Q: A histidine sits at one end of the site, on a helical face with a pair of lysines at the other. What is the protein?

A: A spore coat protein from Paenibacillus sp. Soil787, possibly just one domain of it. Every structure and binding outcome here comes from computation, not measurement.

Q: The target's sequence is: MSQQSLAIHEALELHELLSAKTVCLTEAKAREKLVQDPQLKALIQQDIQNSTQAVKGIQGVLSQVANMTL

The starting minibinder, 93 residues long, is: SPEEERRRKIQEIIALLRKILRILESPDKSEPNKKEAIRLLRELAEEKEILSPNIRKTLRILADILELGKDFAEDAKVVAEIVQILITIVAQL

Structure prediction before any mutation:
């Protein structure tokens, strides 16, 4: 079974993605406070949950890269 | 040296983020504490040399969440989650 590691450019792309996902997550939390329609609010809350999981996943992968031997 | 100055600025940014986090996690949910967190978030959003546009926009939105929100105790929890993510992002610069 082969071990996988991130190439340096893939790690930089994931760091940029994390930053973009973080602003999107933050925008979704702000929009949730403004929306009154309960069906739309529920969709935004689902988006927040999915985006939070994506952010945590990206953070985990980048933490693995930071811990690799150099 | 330029490398030392950049590292110093990054550490100053992390220190400010941690100060914001301490305010948000403090049981003191008074209006002065809320205003101080907003001020620090907006001050950090002006750091164009180190912080990317996405991070600066995130900081501005966090300040707006606190300013326009109705429940500082609940809003502080939301903002604190994002501030912790920002600390990890900045620590990897």
């Amino acid at each position: 079974m082969s071990q996988q590691s991130l190439a340096i450019h893939e790690a930089l792309e994931l760091h940029e993605l994390l930053s973009a996902k973080t602003v999107c997550l933050t925008e979704a939390k702000a929009r949730e406070k403004l929306v009154q329609d309960p069906q739309l609010k529920a969709l935004i809350q689902q988006d927040i949950q999915n985006s939070t999981q994506a952010v945590k996943g990206i953070q985990g992968v980048l933490s693995q890269v930071a811990n690799m031997t150099l | 040296s330029p490398e030392e100055e950049r590292r110093r600025k990054i550490q100053e940014i992390i220190a400010l983020l941690r100060k914001i986090l301490r305010i948000l996690e403090s049981p003191d949910k008074s209006e002065p504490n809320k205003k101080e967190a907003i001020r620090l978030l907006r001050e950090l959003a002006e750091e164009k040399e180190i912080l990317s546009p996405n991070i600066r926009k995130t900081l501005r939105i966090l300040a707006d969440i606190l300013e326009l929100g109705k429940d500082f105790a609940e809003d502080a929890k939301v903002v604190a989650e994002i501030v912790q993510i920002l600390i990890t992002i900045v620590a990897q610069l």

How do they meet?

A: Through the binder's third and fourth helices. Each step makes several swaps in the reference, the best binder so far, so a single swap's effect can only be inferred.

Q: The first step is N54->T + I85->P + Q92->N. N54 rests on target S19 and V23, I85 on target T22 and V55, and Q92 on target L62. Is predicted binding enhanced?

A: No, diminished. T54 only grazes target V23, and N92 shifts to target H15. P85 keeps its partners, but proline lacks a backbone NH and may strain helix 4.

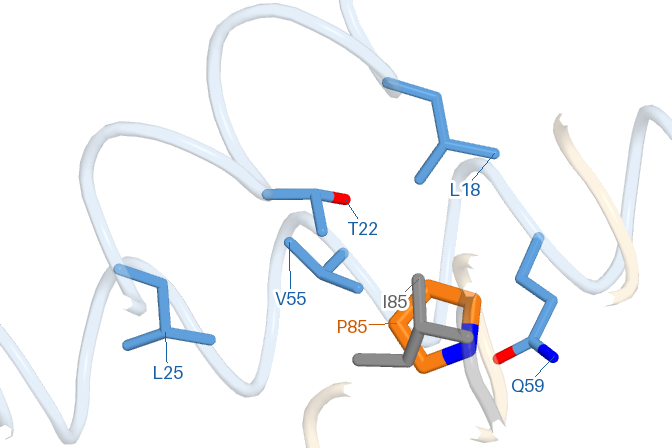
I85->P near target T22 and V55, with the old side chain gray, the new one orange and target residues blue. In every panel, a dashed line is a polar contact in that particular model; the description keeps to bonds found in a majority of the models.

Q: Next is N54->Y + T58->L + L62->T. N54 lies against target S19 and V23, while binder T58 and L62 flank target T26. Would this bind less well than the reference?

A: Yes, far less well by prediction, and no reliable pose emerges. Larger side chains at 54 and 58 may crowd the target's helix.

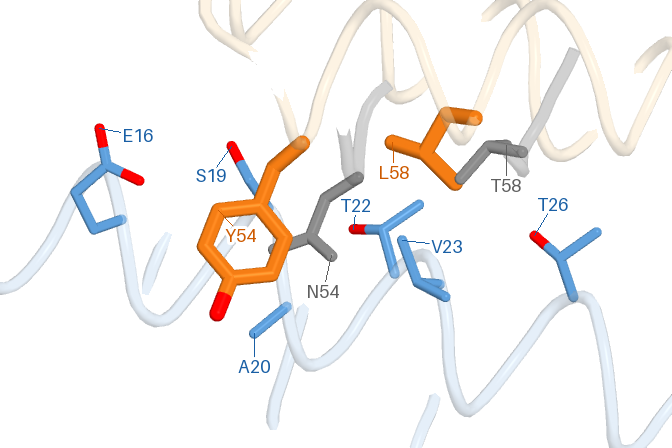
N54->Y and T58->L near target S19, V23 and T26.

Q: In T58->A + V78->I + L93->N, the old residues touch target T26, K29 and H15, respectively. Would you expect a looser hold?

A: Yes, the modelled hold loosens. A58 meets target V23 instead of T26, I78 touches both target lysines, K29 and K33, and N93 hardly reaches target H15. Lost packing around target T26 may contribute.

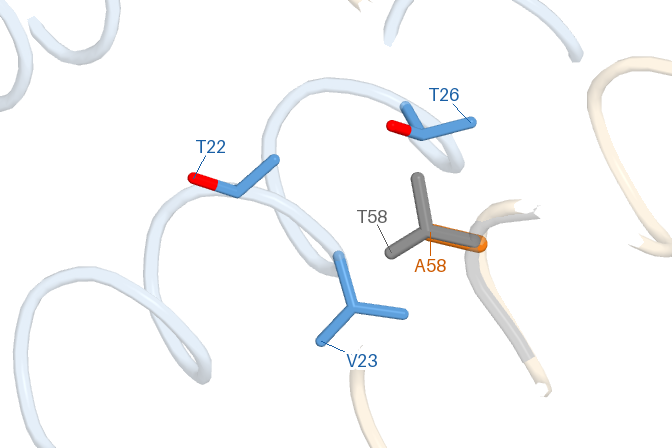
T58->A near target V23 and T26.

Q: What about I55->F + K57->A + I89->F? I55 brushes target S19, and K57 touches target V23 and pairs with E27. I89 packs against target L18 and T22, with a backbone hydrogen bond to H15. Is binding preserved?

A: No, predicted binding is greatly reduced, with no dependable pose. The two aromatic rings may be too bulky.

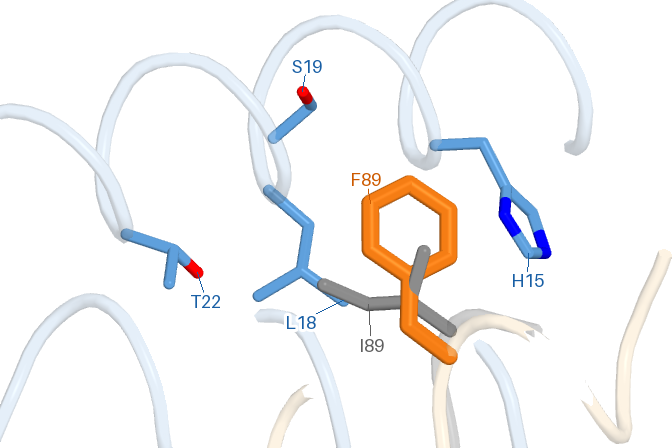
I89->F near target H15, L18 and T22.

Q: Take L62->F + E81->K + Q92->S. Binder L62 touches target T26, E81 forms a salt bridge with target K29, and Q92 touches target L62. Is this a gain-of-binding variant?

A: No, it is predicted to lose heavily, and its placement is uncertain. Lysine at 81 would turn attraction to target K29 into repulsion, and phenylalanine may not fit at 62.

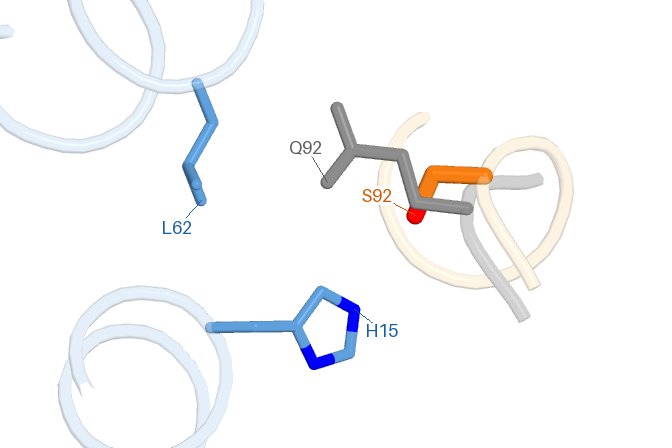
Q92->S near target H15 and L62, overlaid on the reference pose.

Q: Now I65->T + I85->Y + I89->N. I65 covers target A30 and K33, I85 target T22 and V55, and I89 target L18 and T22. Is binding enhanced?

A: No, it is sharply diminished in the prediction, which finds no convincing pose. Three nonpolar contacts change together, and tyrosine may be oversized at 85.

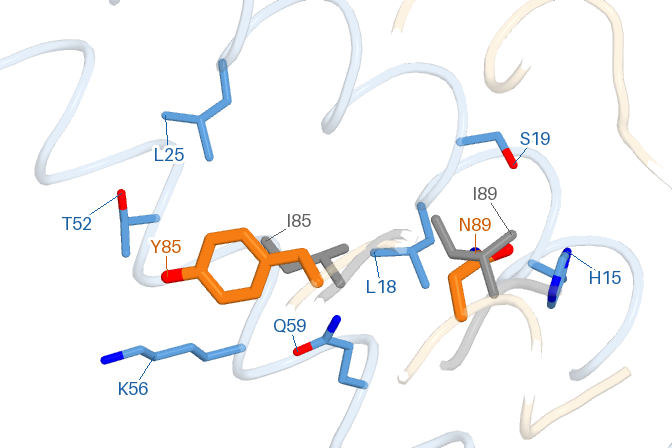
I85->Y and I89->N near target H15, L18, L25 and Q59.

Q: With K57->Q + I65->M + L93->T, the old contacts are target V23 and E27 for K57, target A30 and K33 for I65, and target H15 for L93. Would it bind less well?

A: No, it is predicted to bind better and becomes the reference. Q57 keeps target V23 but loses the salt bridge, M65 lies on target K29 and A30, and T93 only skims target H15. Flexible methionine may suit the lysine's hydrocarbon stem, but the contacts don't clearly explain the gain.

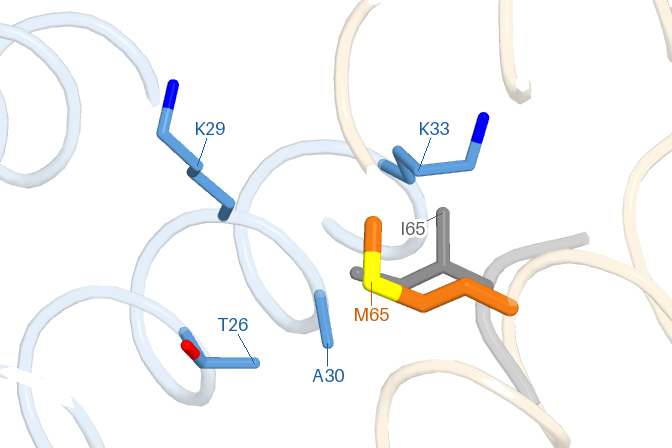
I65->M near target K29, A30 and K33.

Q: Then comes K77->P + V78->D + Q92->H. K77 has no lasting target contact, V78 leans on target K29, and Q92 on target L62. Would you expect the hold to loosen?

A: No, the computed hold tightens, and all three swaps carry forward. D78 forms salt bridges with target K29 and K33. H92 touches target L62 and A66 and hydrogen-bonds to that leucine's backbone, while P77 stays off the target. Binder T93 also gains a hydrogen bond to target H15. An acid between two lysines is a plausible source of the gain.

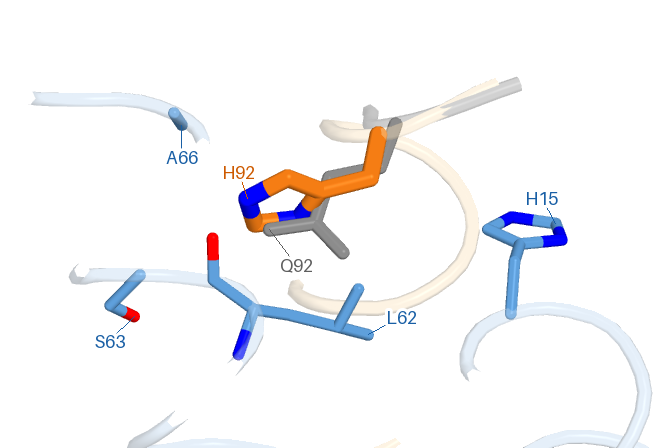
Q92->H near target H15, L62 and A66.

Q: Consider M65->N + I89->L + H92->D. M65 now spans target K29, A30 and K33, I89 sits on target L18 and T22, and H92 on target L62 and A66. Is binding preserved?

A: No, the prediction has it reduced. N65 and D92 make only faint contact, and L89 trades target T22 for packing on H15 and S19. The short polar replacements probably leave surface uncovered.

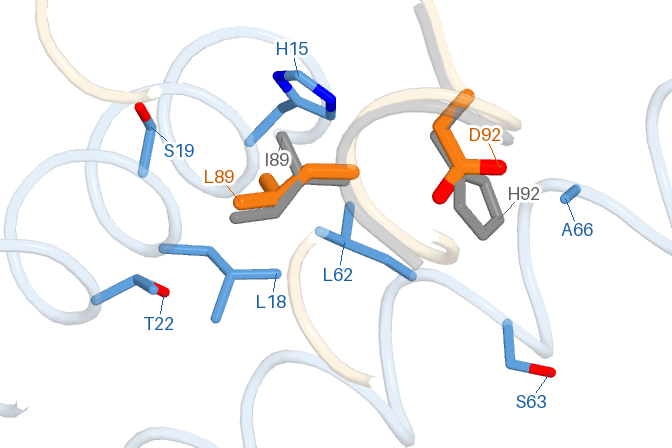
I89->L and H92->D near target H15, L18, T22 and L62.

Q: In E25->Q + Q57->R + I89->Q, binder E25 is off the interface, Q57 touches target V23, and I89 target L18 and T22. Does this count as a gain of binding?

A: No, it is about neutral in the prediction, so the reference stays. R57 restores a salt bridge to target E27. Q89 still touches target L18 and hydrogen-bonds to T22, which may compensate for the isoleucine's lost contacts.

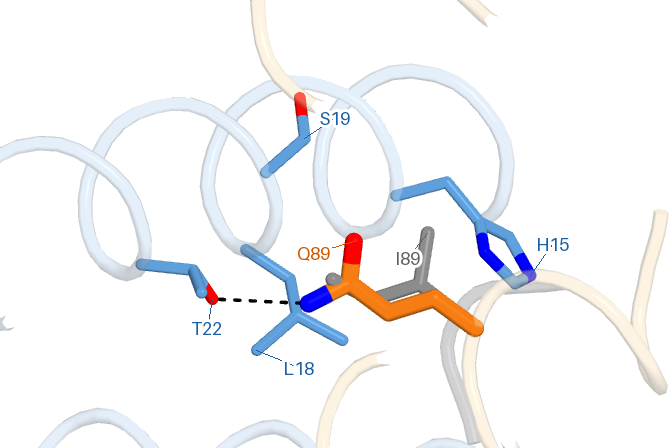
I89->Q near target L18 and T22.

Q: Next is E3->R + M65->I + T88->D. E3 makes no steady contact, M65 covers target K29, A30 and K33, and T88 hydrogen-bonds to target Q59. Is binding enhanced?

A: Yes, predicted binding is enhanced, making this the reference. I65 returns to target A30 and K33, D88 keeps the bond to target Q59, and R3 remains off the interface. Aspartate may accept that bond better, but the contacts leave the gain unexplained.

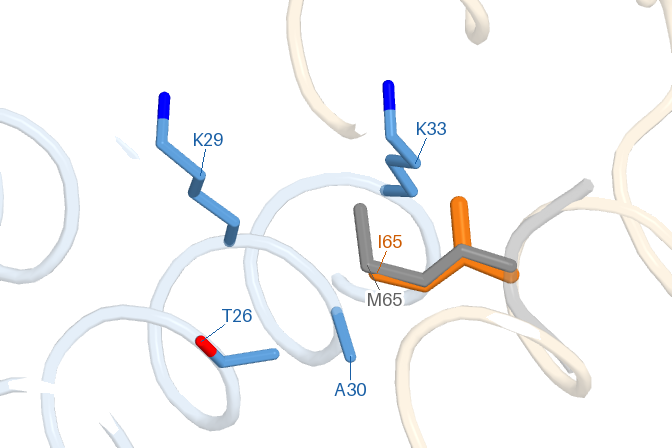
M65->I near target K29, A30 and K33.

Q: How about L62->Y + D75->S + D78->L? Binder L62 rests on target T26, D75 pairs with target K33, and D78 with both target lysines. Would it bind less well?

A: Yes, much less well by prediction, without a trustworthy pose. Removing both acids would leave target K33 without a countercharge, and tyrosine may crowd target T26.

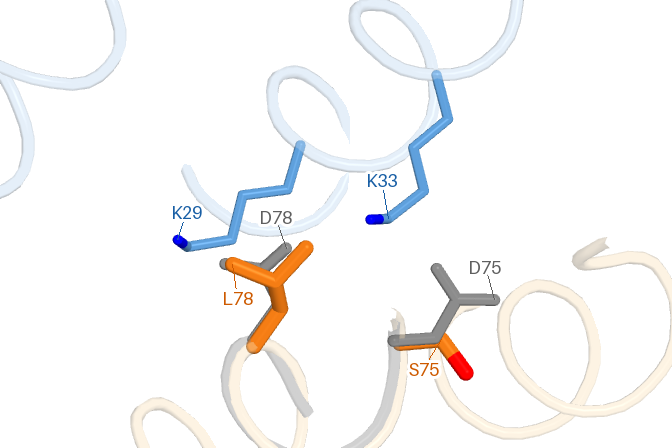
D78->L and D75->S near target K29 and K33, overlaid on the reference pose.

Q: In D78->N + I82->L + H92->K, D78 bridges the target lysines, I82 lies on target L25 and K29, and H92 now only grazes target H15 and A66. Should the hold loosen?

A: Yes, it loosens in the model. L82 keeps the same partners and K92 touches target L62, but N78 scarcely reaches target K29. Asparagine is aspartate's size, which suggests that charge matters here.

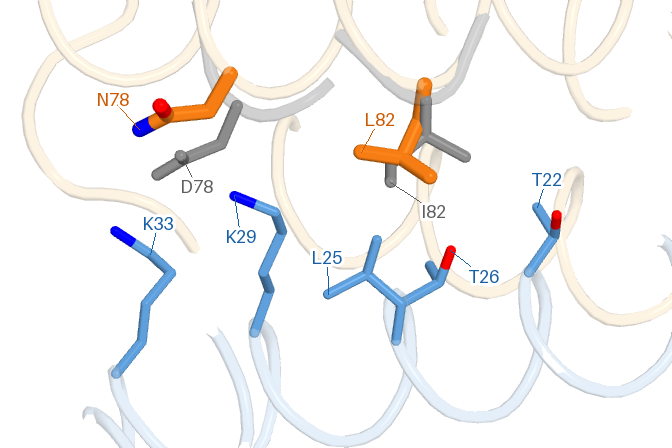
I82->L and D78->N near target L25, K29 and K33.

Q: Take T58->W + I65->Q + I85->Y. T58 touches target T26, I65 target A30 and K33, and I85 target T22 and V55. Is binding preserved?

A: No, predicted binding falls steeply, and no pose is credible. Large rings at 58 and 85 probably hold the helices apart.

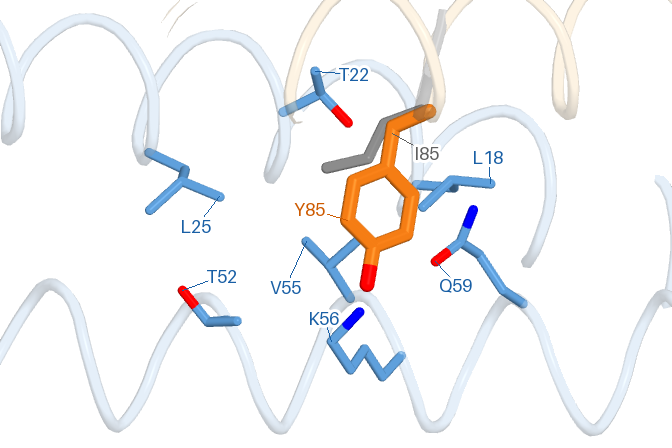
I85->Y near target T22 and V55, overlaid on the reference pose.

Q: Now I65->M + D88->N + I89->H. I65 meets target A30 and K33, D88 bonds to target Q59, and I89 meets target H15, L18 and T22. Is it a gain-of-binding variant?

A: No, it loses predicted binding. M65 adds target K29, N88 loses the hydrogen bond, and H89 packs on target H15, L18 and S19, leaving T22. Methionine has already been tolerated at 65, so 88 and 89 are likelier causes.

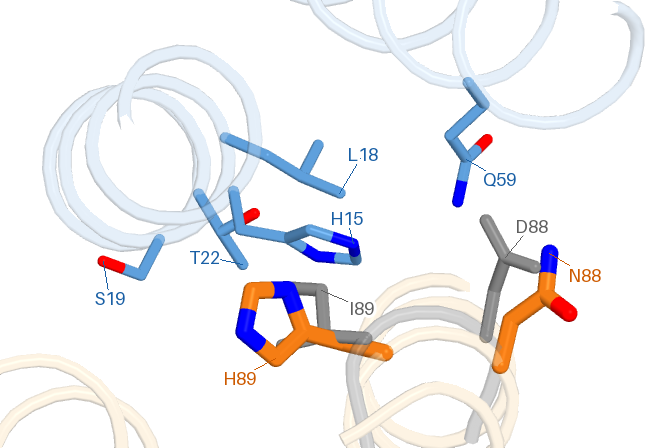
I89->H and D88->N near target H15, T22 and Q59.

Q: In Q11->R + D78->I + T93->Q, Q11 is off the interface, D78 pairs with both target lysines, and T93 brushes target H15. Is binding enhanced?

A: No, computed binding is diminished. R11 makes no steady contact and Q93 rests on target H15. I78 touches target K29 but cannot form salt bridges, the likely cost.

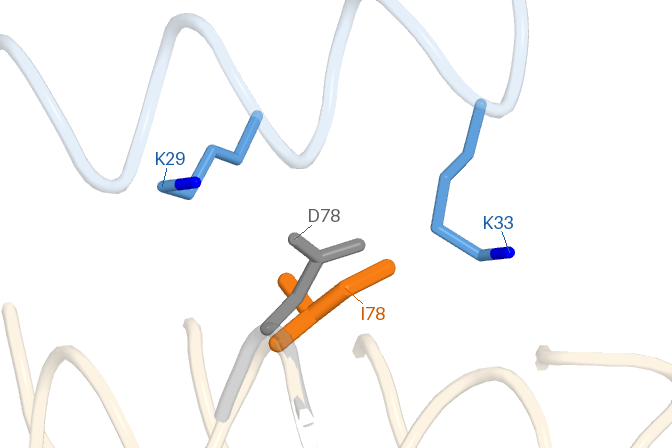
D78->I near target K29 and K33.

Q: What of L62->Q + E81->Q + H92->Y? Binder L62 sits on target T26, E81 pairs with target K29, and H92 skims target H15 and A66. Would it bind less well?

A: Yes, it is predicted to bind far less well. Q62 hydrogen-bonds to target T26, and Y92 spreads over target H15, L62, S63 and A66, but Q81 loses the salt bridge. The added contacts apparently cannot offset losing that charge, the leucine, or both.

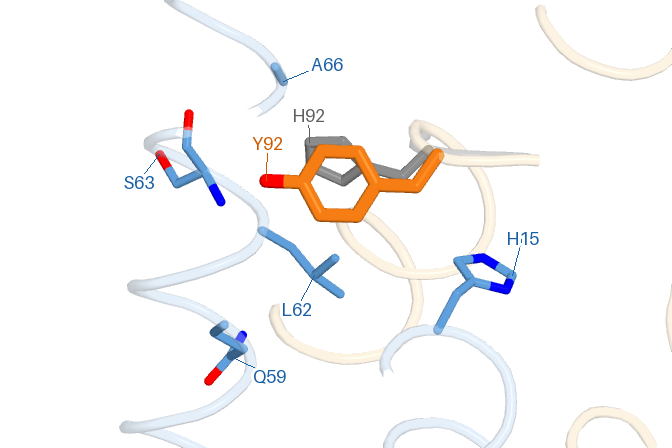
H92->Y near target H15, L62, S63 and A66.

Q: Next, T58->W + I82->F + T93->S. T58 touches target T26, I82 target L25 and K29, and T93 just reaches target H15. Would you expect a looser hold?

A: Yes, the predicted hold is far looser, with no reliable pose. Aromatic bulk in the middle of the interface is again the suspect.

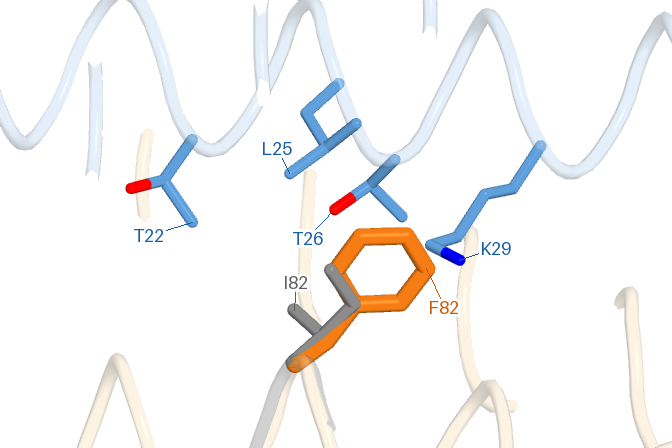
I82->F near target L25 and K29, overlaid on the reference pose.

Q: And I65->V + D78->E + E81->L? I65 covers target A30 and K33, D78 pairs with both target lysines, and E81 with target K29. Is binding preserved?

A: No, it is greatly reduced in the prediction. V65 keeps its partners, but E78 pairs only with target K29, and L81 loses contact. The thinner network of salt bridges is the probable reason.

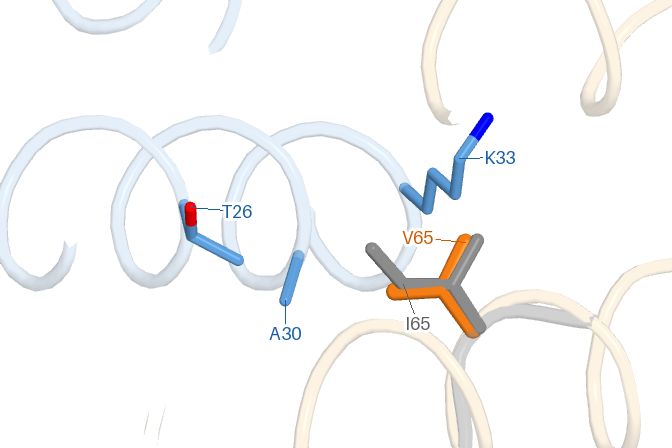
I65->V near target A30 and K33.

Q: Which design is best overall?

A: The one from the E3->R + M65->I + T88->D step, with a confidently modelled interface and far better predicted binding than the start. Its net changes are E3->R + K57->Q + K77->P + V78->D + T88->D + Q92->H + L93->T.

Its sequence is: SPREERRRKIQEIIALLRKILRILESPDKSEPNKKEAIRLLRELAEEKEILSPNIRQTLRILADILELGKDFAEDAPDVAEIVQILIDIVAHT

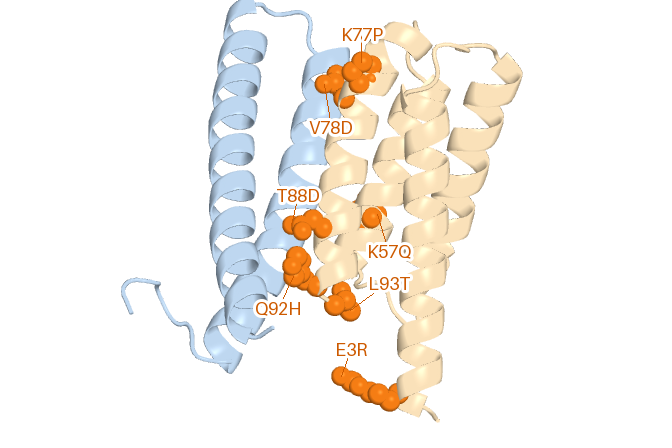
The final complex, with the target pale blue, the binder pale orange and side chains that differ from the start as orange spheres.

Q: What does this target want from a binder?

A: The predictions favor acids facing target K29 and K33: aspartate at binder positions 75 and 78, and glutamate at 81. Beside these, they favor compact packing, with binder T58, I61 and L62 around target T26, I65 on target A30 and K33, and I82, I85 and I89 along target L25, T22 and L18. Methionine is also tolerated at 65, as is glutamine at 89. Position 88 seems to want a hydrogen bond to target Q59, as aspartate provides, while a salt bridge from 57 appears optional.

With the caveat that no swap is tested alone, the predictions argue against aromatic rings at 58, 62, 82, 85 and 89, short polar residues at 65, proline at 85, and removing the negative charges that face the target's lysines.